# Variants of a minibinder against RimM

The target was ribosome maturation factor RimM from Methylobacillus flagellatus.

Target sequence: MQIVSELVIMGRIVAPYGVYGWVKVQPATEYVDSLFDYGRWMLGRGDPKQPEQWQSCEVEKAKVHNDLLLVKLQGIDDRDQAFSCKGMYVAVYRDELPEPEEGEYYWSDLIGLQVRNQQEVDFGQVVDVFATGANDVLVVKGDRERLVPFIGQVVLEVDTDGKTMLVDWDPEF

Starting binder sequence: SYMMIFENMMRFIERALGVTRGEREQIERDYRARLRELQEAGLSRAAIRLGLFYFMVGAYQALQQR

Modelled complex:
Amino acid sequence: MQIVSELVIMGRIVAPYGVYGWVKVQPATEYVDSLFDYGRWMLGRGDPKQPEQWQSCEVEKAKVHNDLLLVKLQGIDDRDQAFSCKGMYVAVYRDELPEPEEGEYYWSDLIGLQVRNQQEVDFGQVVDVFATGANDVLVVKGDRERLVPFIGQVVLEVDTDGKTMLVDWDPEF
Amino acid sequence: SYMMIFENMMRFIERALGVTRGEREQIERDYRARLRELQEAGLSRAAIRLGLFYFMVGAYQALQQR
């Protein structure tokens, strides 16, 4: 039995474009350059953890227009059909994403990892990640929330299969 | 830039805890002082960035406890 992979939201349909079924898609920031790599998108308004509520749709054509993508989807052929898609999210299955480069991780892969230091002090789980422009920051929730920099000096091991992370970090921070 | 670290961490801290204008201004003054200290110590860019991150973690912790 195969567990259905969860969906990763990569953008959102924000408006129709023209009268022949094209739509304007706002890519999510981290996927601006990669969304064109997928010829088939999942479209939906529901929870990406419930992919059965989403529908598969083939991308016929796509091009950049200003800060948006103009996209022609199979089966969406006029402005009324395009308008019905407004507000839908665009996603792909997690296993369709390219493997990250060595030492890089998708933020969704870091959420839920159990964090301990080299002295086996338990800091809790990663609940959020955000960027500072120089490094990503892990929000780790245990007895309190801690901000841990996601850099090689601090994050020593990441085991996404075992859902653990080893850090060199002082519990007093 | 070094000030980008401040802006992004401060944005998180403001959302998480709420921060008065006076608190933000004081943290920014102290951040810039810390940056100057780290630069005068001759540290690498990576060490300066880590030191500034530690400063902001300390500010976050202090605001949690106020």
């Amino acid at each position: 039995m195969q567990i259905v992979s969860e969906l990763v939201i990569m953008g959102r349909i924000v408006a129709p474009y023209g009268v022949y079924g094209w739509v304007k898609v706002q890519p999510a920031t981290e996927y601006v350059d990669s969304l064109f790599d997928y010829g088939r998108w999942m479209l939906g308004r529901g929870d990406p953890k419930q992919p059965e509520q989403w529908q598969s749709c083939e991308v016929e054509k796509a091009k950049v227009h200003n800060d948006l993508l103009l996209v022609k989807l199979q089966g969406i052929d006029d402005r009324d059909q395009a308008f019905s898609c407004k507000g839908m999210y665009v996603a792909v299955y997690r296993d369709e994403l390219p493997e990250p480069e060595e030492g890089e991780y998708y933020w969704s892969d870091l959420i839920g990892l159990q964090v301990r230091n080299q002295q086996e002090v338990d800091f809790g789980q990663v609940v959020d990640v955000f960027a500072t422009g120089a490094n990503d920051v892990l929000v780790v929730k245990g007895d309190r929330e801690r901000l841990v920099p996601f850099i090689g000096q601090v994050v020593l091991e990441v085991d996404t299969d075992g859902k653990t992370m080893l850090v060199d970090w002082d519990p007093e921070f | 830039s070094y000030m980008m670290i401040f802006e992004n961490m401060m944005r998180f801290i403001e959302r998480a805890l709420g921060v008065t204008r006076g608190e933000r201004e004081q943290i920014e003054r102290d951040y810039r002082a810390r940056l100057r200290e780290l630069q005068e110590a001759g540290l690498s860019r990576a060490a300066i960035r880590l030191g500034l991150f530690y400063f902001m973690v300390g500010a976050y912790q202090a605001l949690q406890q106020r």

All structures and binding outcomes described here were predicted by computation, not measured.

1. The first candidate carried Phe12→His in binder helix 1, where phenylalanine had rested against the target's Phe130, Val139 and Leu147. Predicted affinity rose, and this became the working design. Histidine kept those contacts and added a hydrogen bond to target Glu145, suggesting that a polar ring suited this hydrophobic patch with an acidic edge.

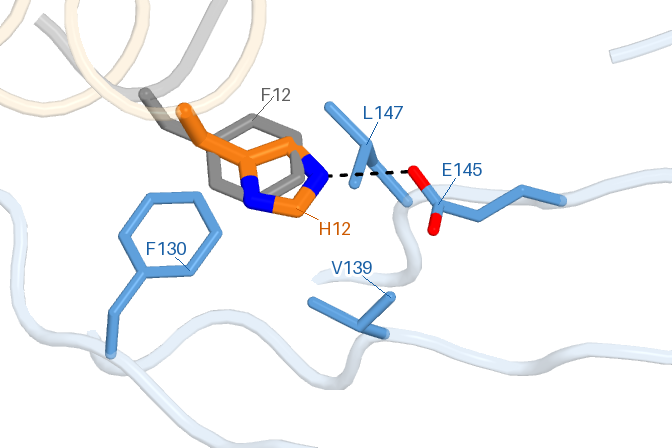
Phe12→His beside target Phe130, Val139, Glu145 and Leu147, with the old side chain gray, the new one orange and target residues blue. Only one of the repeated predictions is pictured each time, with dashes for its possible hydrogen bonds; the description keeps to bonds found in a majority of the models.

2. Leu50→Ser/Tyr60→Arg altered helix 3. Leucine had grazed target Ile151 and Gln153, while tyrosine had lain against Glu145 and Leu147, hydrogen-bonding to the former. The pair was predicted to be strongly deleterious and was dropped. No reliable complex emerged, so contacts could not explain the result.

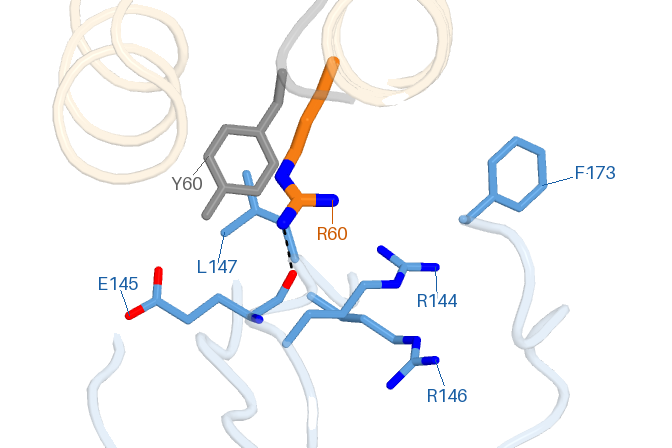
Tyr60→Arg near target Arg144, Glu145, Leu147 and Phe173.

3. Met4→Lys replaced a helix 1 residue that only brushed target Thr132 and Gly133. The mutation was expected to hurt, and methionine stayed. Lysine retained a glancing contact with Thr132, a difference too small to offer an explanation.

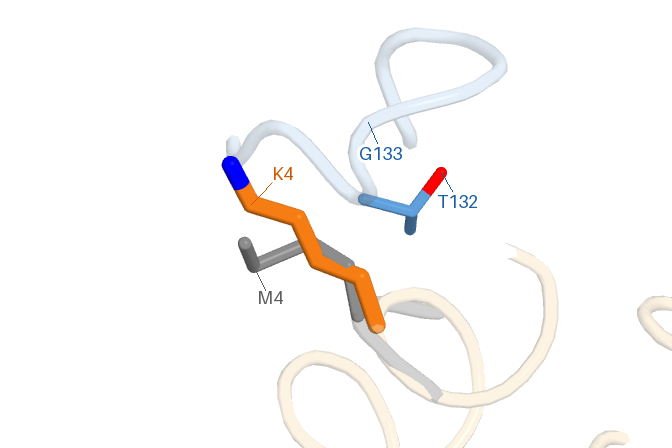
Met4→Lys beside target Thr132 and Gly133.

4. In Ile5→Leu/Gln61→Phe, the isoleucine had touched target Ala134, and the glutamine had met Phe173 while hydrogen-bonding to the Glu172 backbone. Predicted affinity fell, and neither mutation was kept. Leucine shifted to target Thr132 and phenylalanine to Arg144. Losing the backbone bond may have mattered, although the two effects could not be separated.

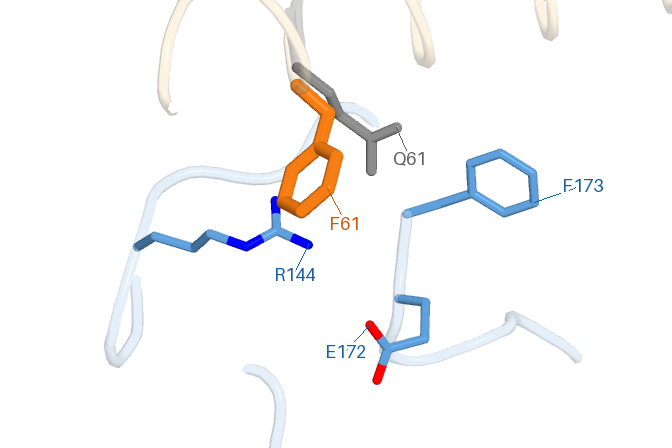
Gln61→Phe among target Arg144, Glu172 and Phe173.

5. Gln61→Tyr alone replaced the same glutamine, the partner of target Glu172 and Phe173. By the model, this candidate was less likely to bind, and it was set aside. Tyrosine contacted target Arg144 and Phe173 and bonded to the Phe173 backbone, apparently a poor substitute for a flexible side chain reaching Glu172.

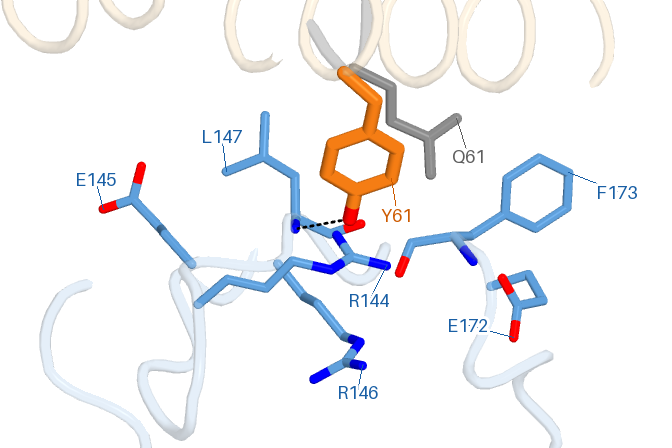
Gln61→Tyr with target Arg144, Glu172, Phe173 and their neighbors.

6. Phe53→Ile exchanged a helix 3 ring that had sat against target Val137 and Pro149. The mutation was predicted to be beneficial and was carried forward. Isoleucine touched target Asn135 and Pro149, while binder Leu50 and Val57 gained contacts with target Ile151 and Trp169, respectively. The smaller side chain may have let the helix settle more closely.

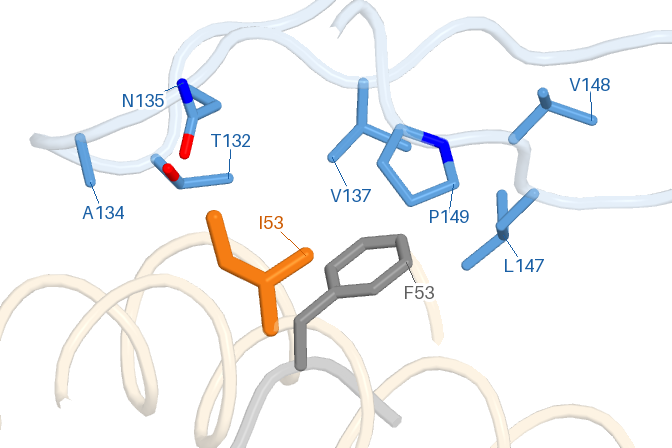
Phe53→Ile near target Asn135, Val137 and Pro149.

7. Tyr60→Glu/Gln64→Lys changed the tyrosine lying on target Glu145 and Leu147, along with a glutamine hydrogen-bonded to Arg144 and the Glu145 backbone. Predicted affinity fell sharply, leaving the working design unchanged. The binder could not be placed with confidence. Trading a ring for a negative charge near Glu145 was one possible cause.

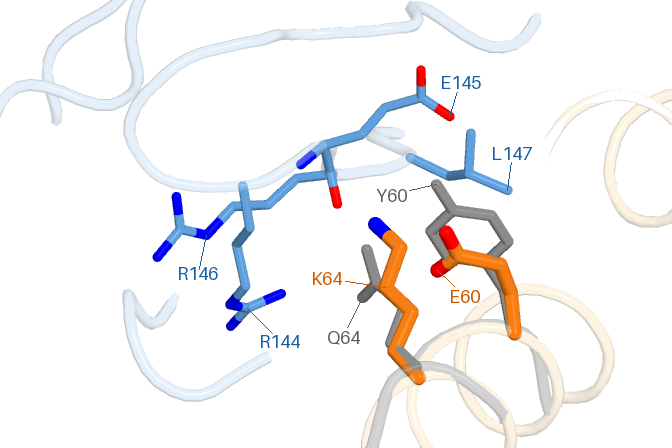
Tyr60→Glu/Gln64→Lys laid onto the earlier design's pose, beside target Arg144, Glu145, Arg146 and Leu147.

8. His12→Tyr replaced the histidine that contacted target Phe130, Val139 and Leu147 and bonded to Glu145. This was expected to help, and tyrosine entered the working design. It had the same partners, hydrogen bond included. The larger ring may have fitted this version of the interface better, but the contacts did not show why.

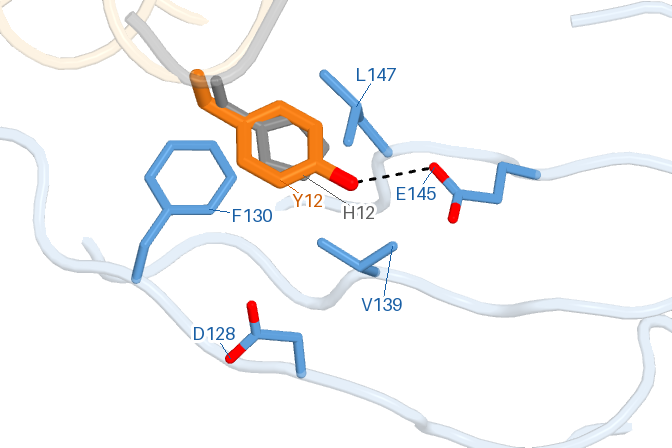
His12→Tyr against target Phe130, Val139, Glu145 and Leu147.

9. Tyr12→Gln/Leu50→Tyr removed that ring from its patch and enlarged the leucine touching target Ile151. The combination was predicted to be very harmful and was discarded. Binder Tyr50 reached target Pro149, Ile151 and Val154, but Gln12 kept only Phe130. The lost packing and Glu145 bond at position 12 seemed the likelier cause.

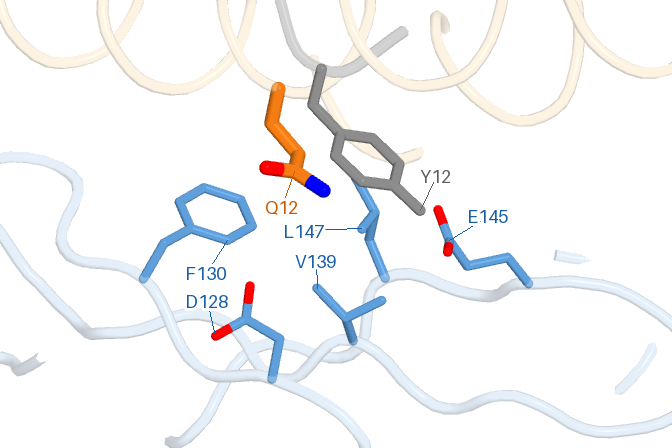
Tyr12→Gln near target Phe130, Val139, Glu145 and Leu147.

10. Met9→Tyr substituted a helix 1 methionine nestled against target Phe130 and Thr132. The model made this candidate far less likely to bind, so methionine remained. No dependable binding geometry was found. A rigid, bulky ring perhaps could not fit where the flexible chain had.

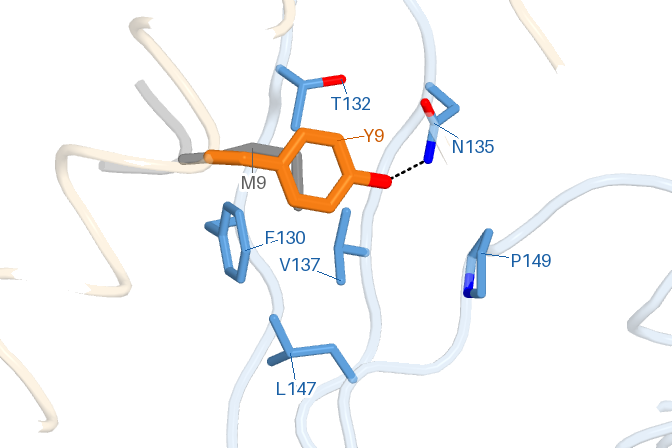
Met9→Tyr among target Phe130, Thr132, Val137 and Leu147.

11. In Val57→Ile/Gln61→Arg, the valine had contacted target Leu147, Trp169 and Phe173, and the glutamine had touched Phe173 and bonded to Arg144 and the Glu172 backbone. Predicted affinity rose, and both mutations were adopted. Isoleucine additionally reached target Pro149, which binder Ile53 released. Arginine preserved the Glu172 bond and lay against Phe173 and Arg144. Fuller packing may have outweighed repulsion between the arginines, though neither mutation was tested alone.

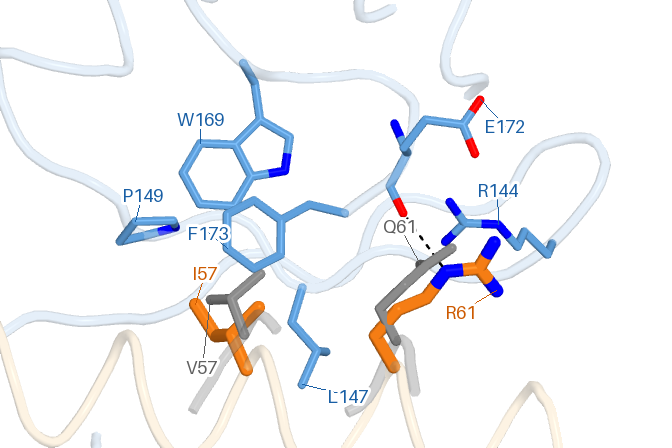
Val57→Ile/Gln61→Arg with target Arg144, Leu147, Pro149, Trp169, Glu172 and Phe173.

12. Tyr60→Ile replaced the ring that covered target Glu145 and Leu147 and hydrogen-bonded to Glu145. It was predicted to be deleterious and was not kept. Isoleucine touched only Leu147, and binder Met9 lost target Phe130. The shorter, branched side chain probably could not span the same surface.

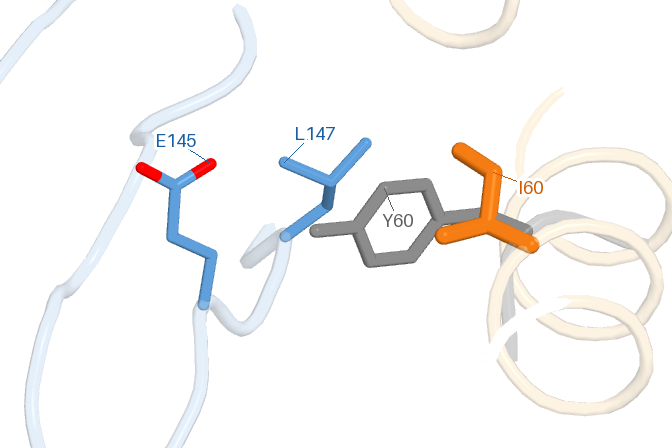
Tyr60→Ile beside target Glu145 and Leu147.

13. Arg49→Phe/Tyr60→Ile paired that substitution with one at an arginine that had touched target Ala134 and bonded to the Gly133 backbone. Predicted affinity fell steeply, and the working design stood. Phenylalanine spread over target Ala134, Asn135, Pro149 and Ile151, while isoleucine again met only Leu147. Contacts also shifted at binder positions 53, 54 and 57, so a disturbed helix 3 may have compounded the loss at position 60.

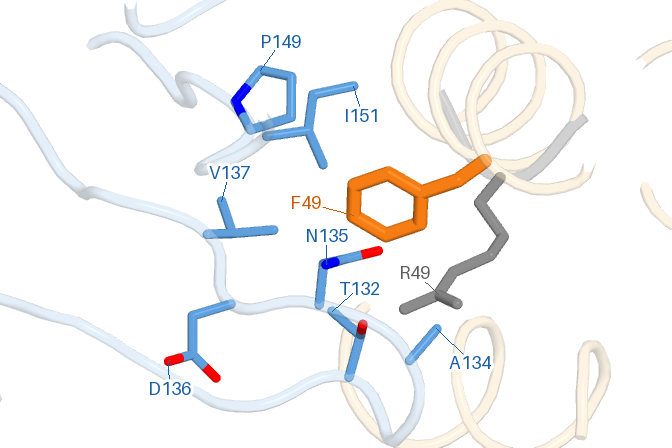
Arg49→Phe with the old binder laid onto the new pose, near target Ala134, Asn135, Pro149 and Ile151.

14. Tyr12→His restored histidine where tyrosine engaged target Phe130, Val139, Leu147 and Glu145. The change was predicted to be neutral, and tyrosine was retained. Both the packing and the hydrogen bond persisted. Tyrosine's earlier advantage may have depended on binder positions 57 and 61, which had since changed.

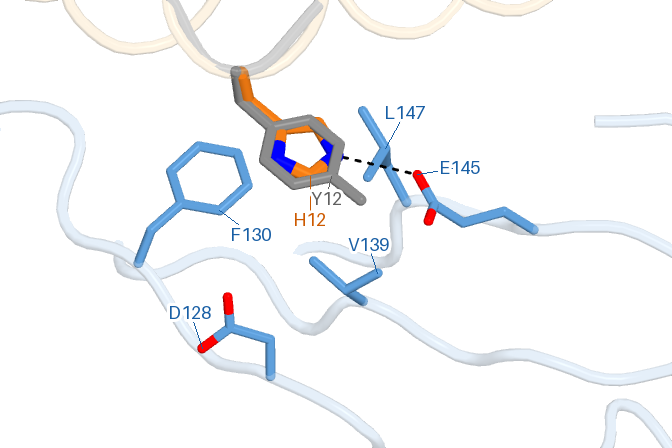
Tyr12→His against target Phe130, Val139, Glu145 and Leu147.

15. Arg49→Glu/Tyr60→Phe altered the arginine at target Gly133 and Ala134 and the tyrosine at Glu145 and Leu147. The pair was predicted to be helpful and joined the working design. Each position kept its packing but lost its hydrogen bond, while binder Arg15 gained a salt bridge to target Asp128. The ring at position 60 thus seemed more important than its hydroxyl, although the gain could not be assigned to either mutation.

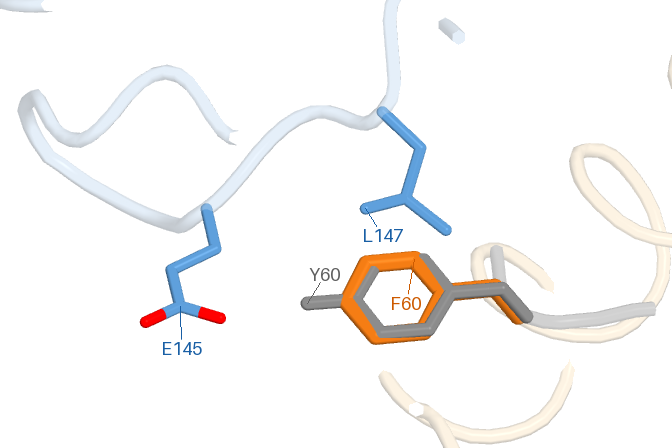
Tyr60→Phe beside target Glu145 and Leu147.

16. Leu50→Phe enlarged the leucine resting on target Ile151. Predicted affinity was essentially unchanged, and leucine stayed. Phenylalanine reached target Pro149 and Val154 as well, and binder Met9 and Tyr54 gained contacts, but the salt bridge to target Asp128 disappeared. These changes may have offset each other.

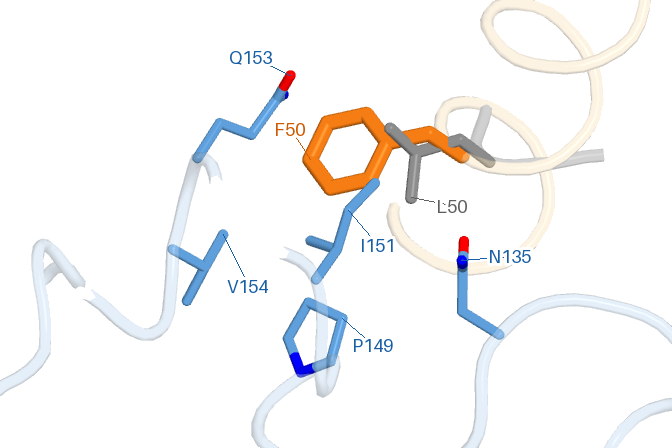
Leu50→Phe near target Pro149, Ile151 and Val154.

The best design overall was candidate 15, which carried Phe12→Tyr/Arg49→Glu/Phe53→Ile/Val57→Ile/Tyr60→Phe/Gln61→Arg. Its interface was modelled with confidence, and its predicted affinity was far above that of the start.

Final binder sequence: SYMMIFENMMRYIERALGVTRGEREQIERDYRARLRELQEAGLSRAAIELGLIYFMIGAFRALQQR

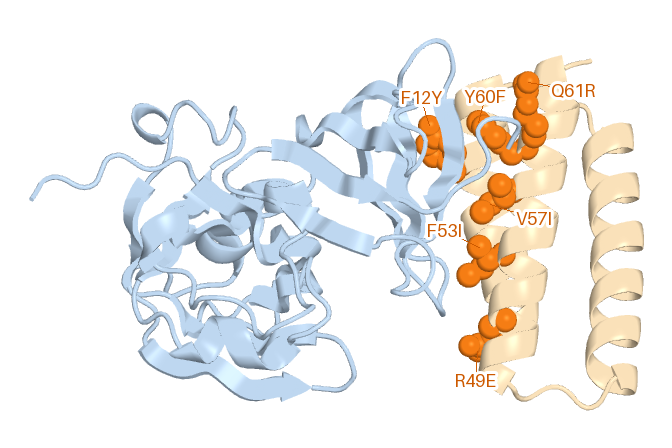
The final complex, with the target pale blue, the binder pale orange and the side chains that differ from the start as orange spheres.

The predictions favored a binder that covered the target's hydrophobic strand residues with helices 1 and 3 and made polar contacts around them. On helix 1, position 12 did best with tyrosine or histidine, rings able to lie on target Phe130, Val139 and Leu147 while bonding to Glu145. Methionine was preferred to tyrosine at position 9 and to lysine at position 4.

On helix 3, the predictions favored an aromatic ring at position 60 over target Glu145 and Leu147, isoleucine at 53, and isoleucine at 57 together with arginine at 61, which kept the bond to the target's Glu172 backbone. Position 50 accepted leucine or phenylalanine, and glutamate at 49 was favorable when paired with Phe60. Binder Asn8, Arg15, Tyr54 and Gln64 also contacted the target but were never varied alone.

The changes to avoid, by the model, were loss of the ring at binder position 12 or 60 and introduction of one at 9 or 61. Extra contacts from larger rings at 49 or 50 brought no predicted gain in the candidates that carried them.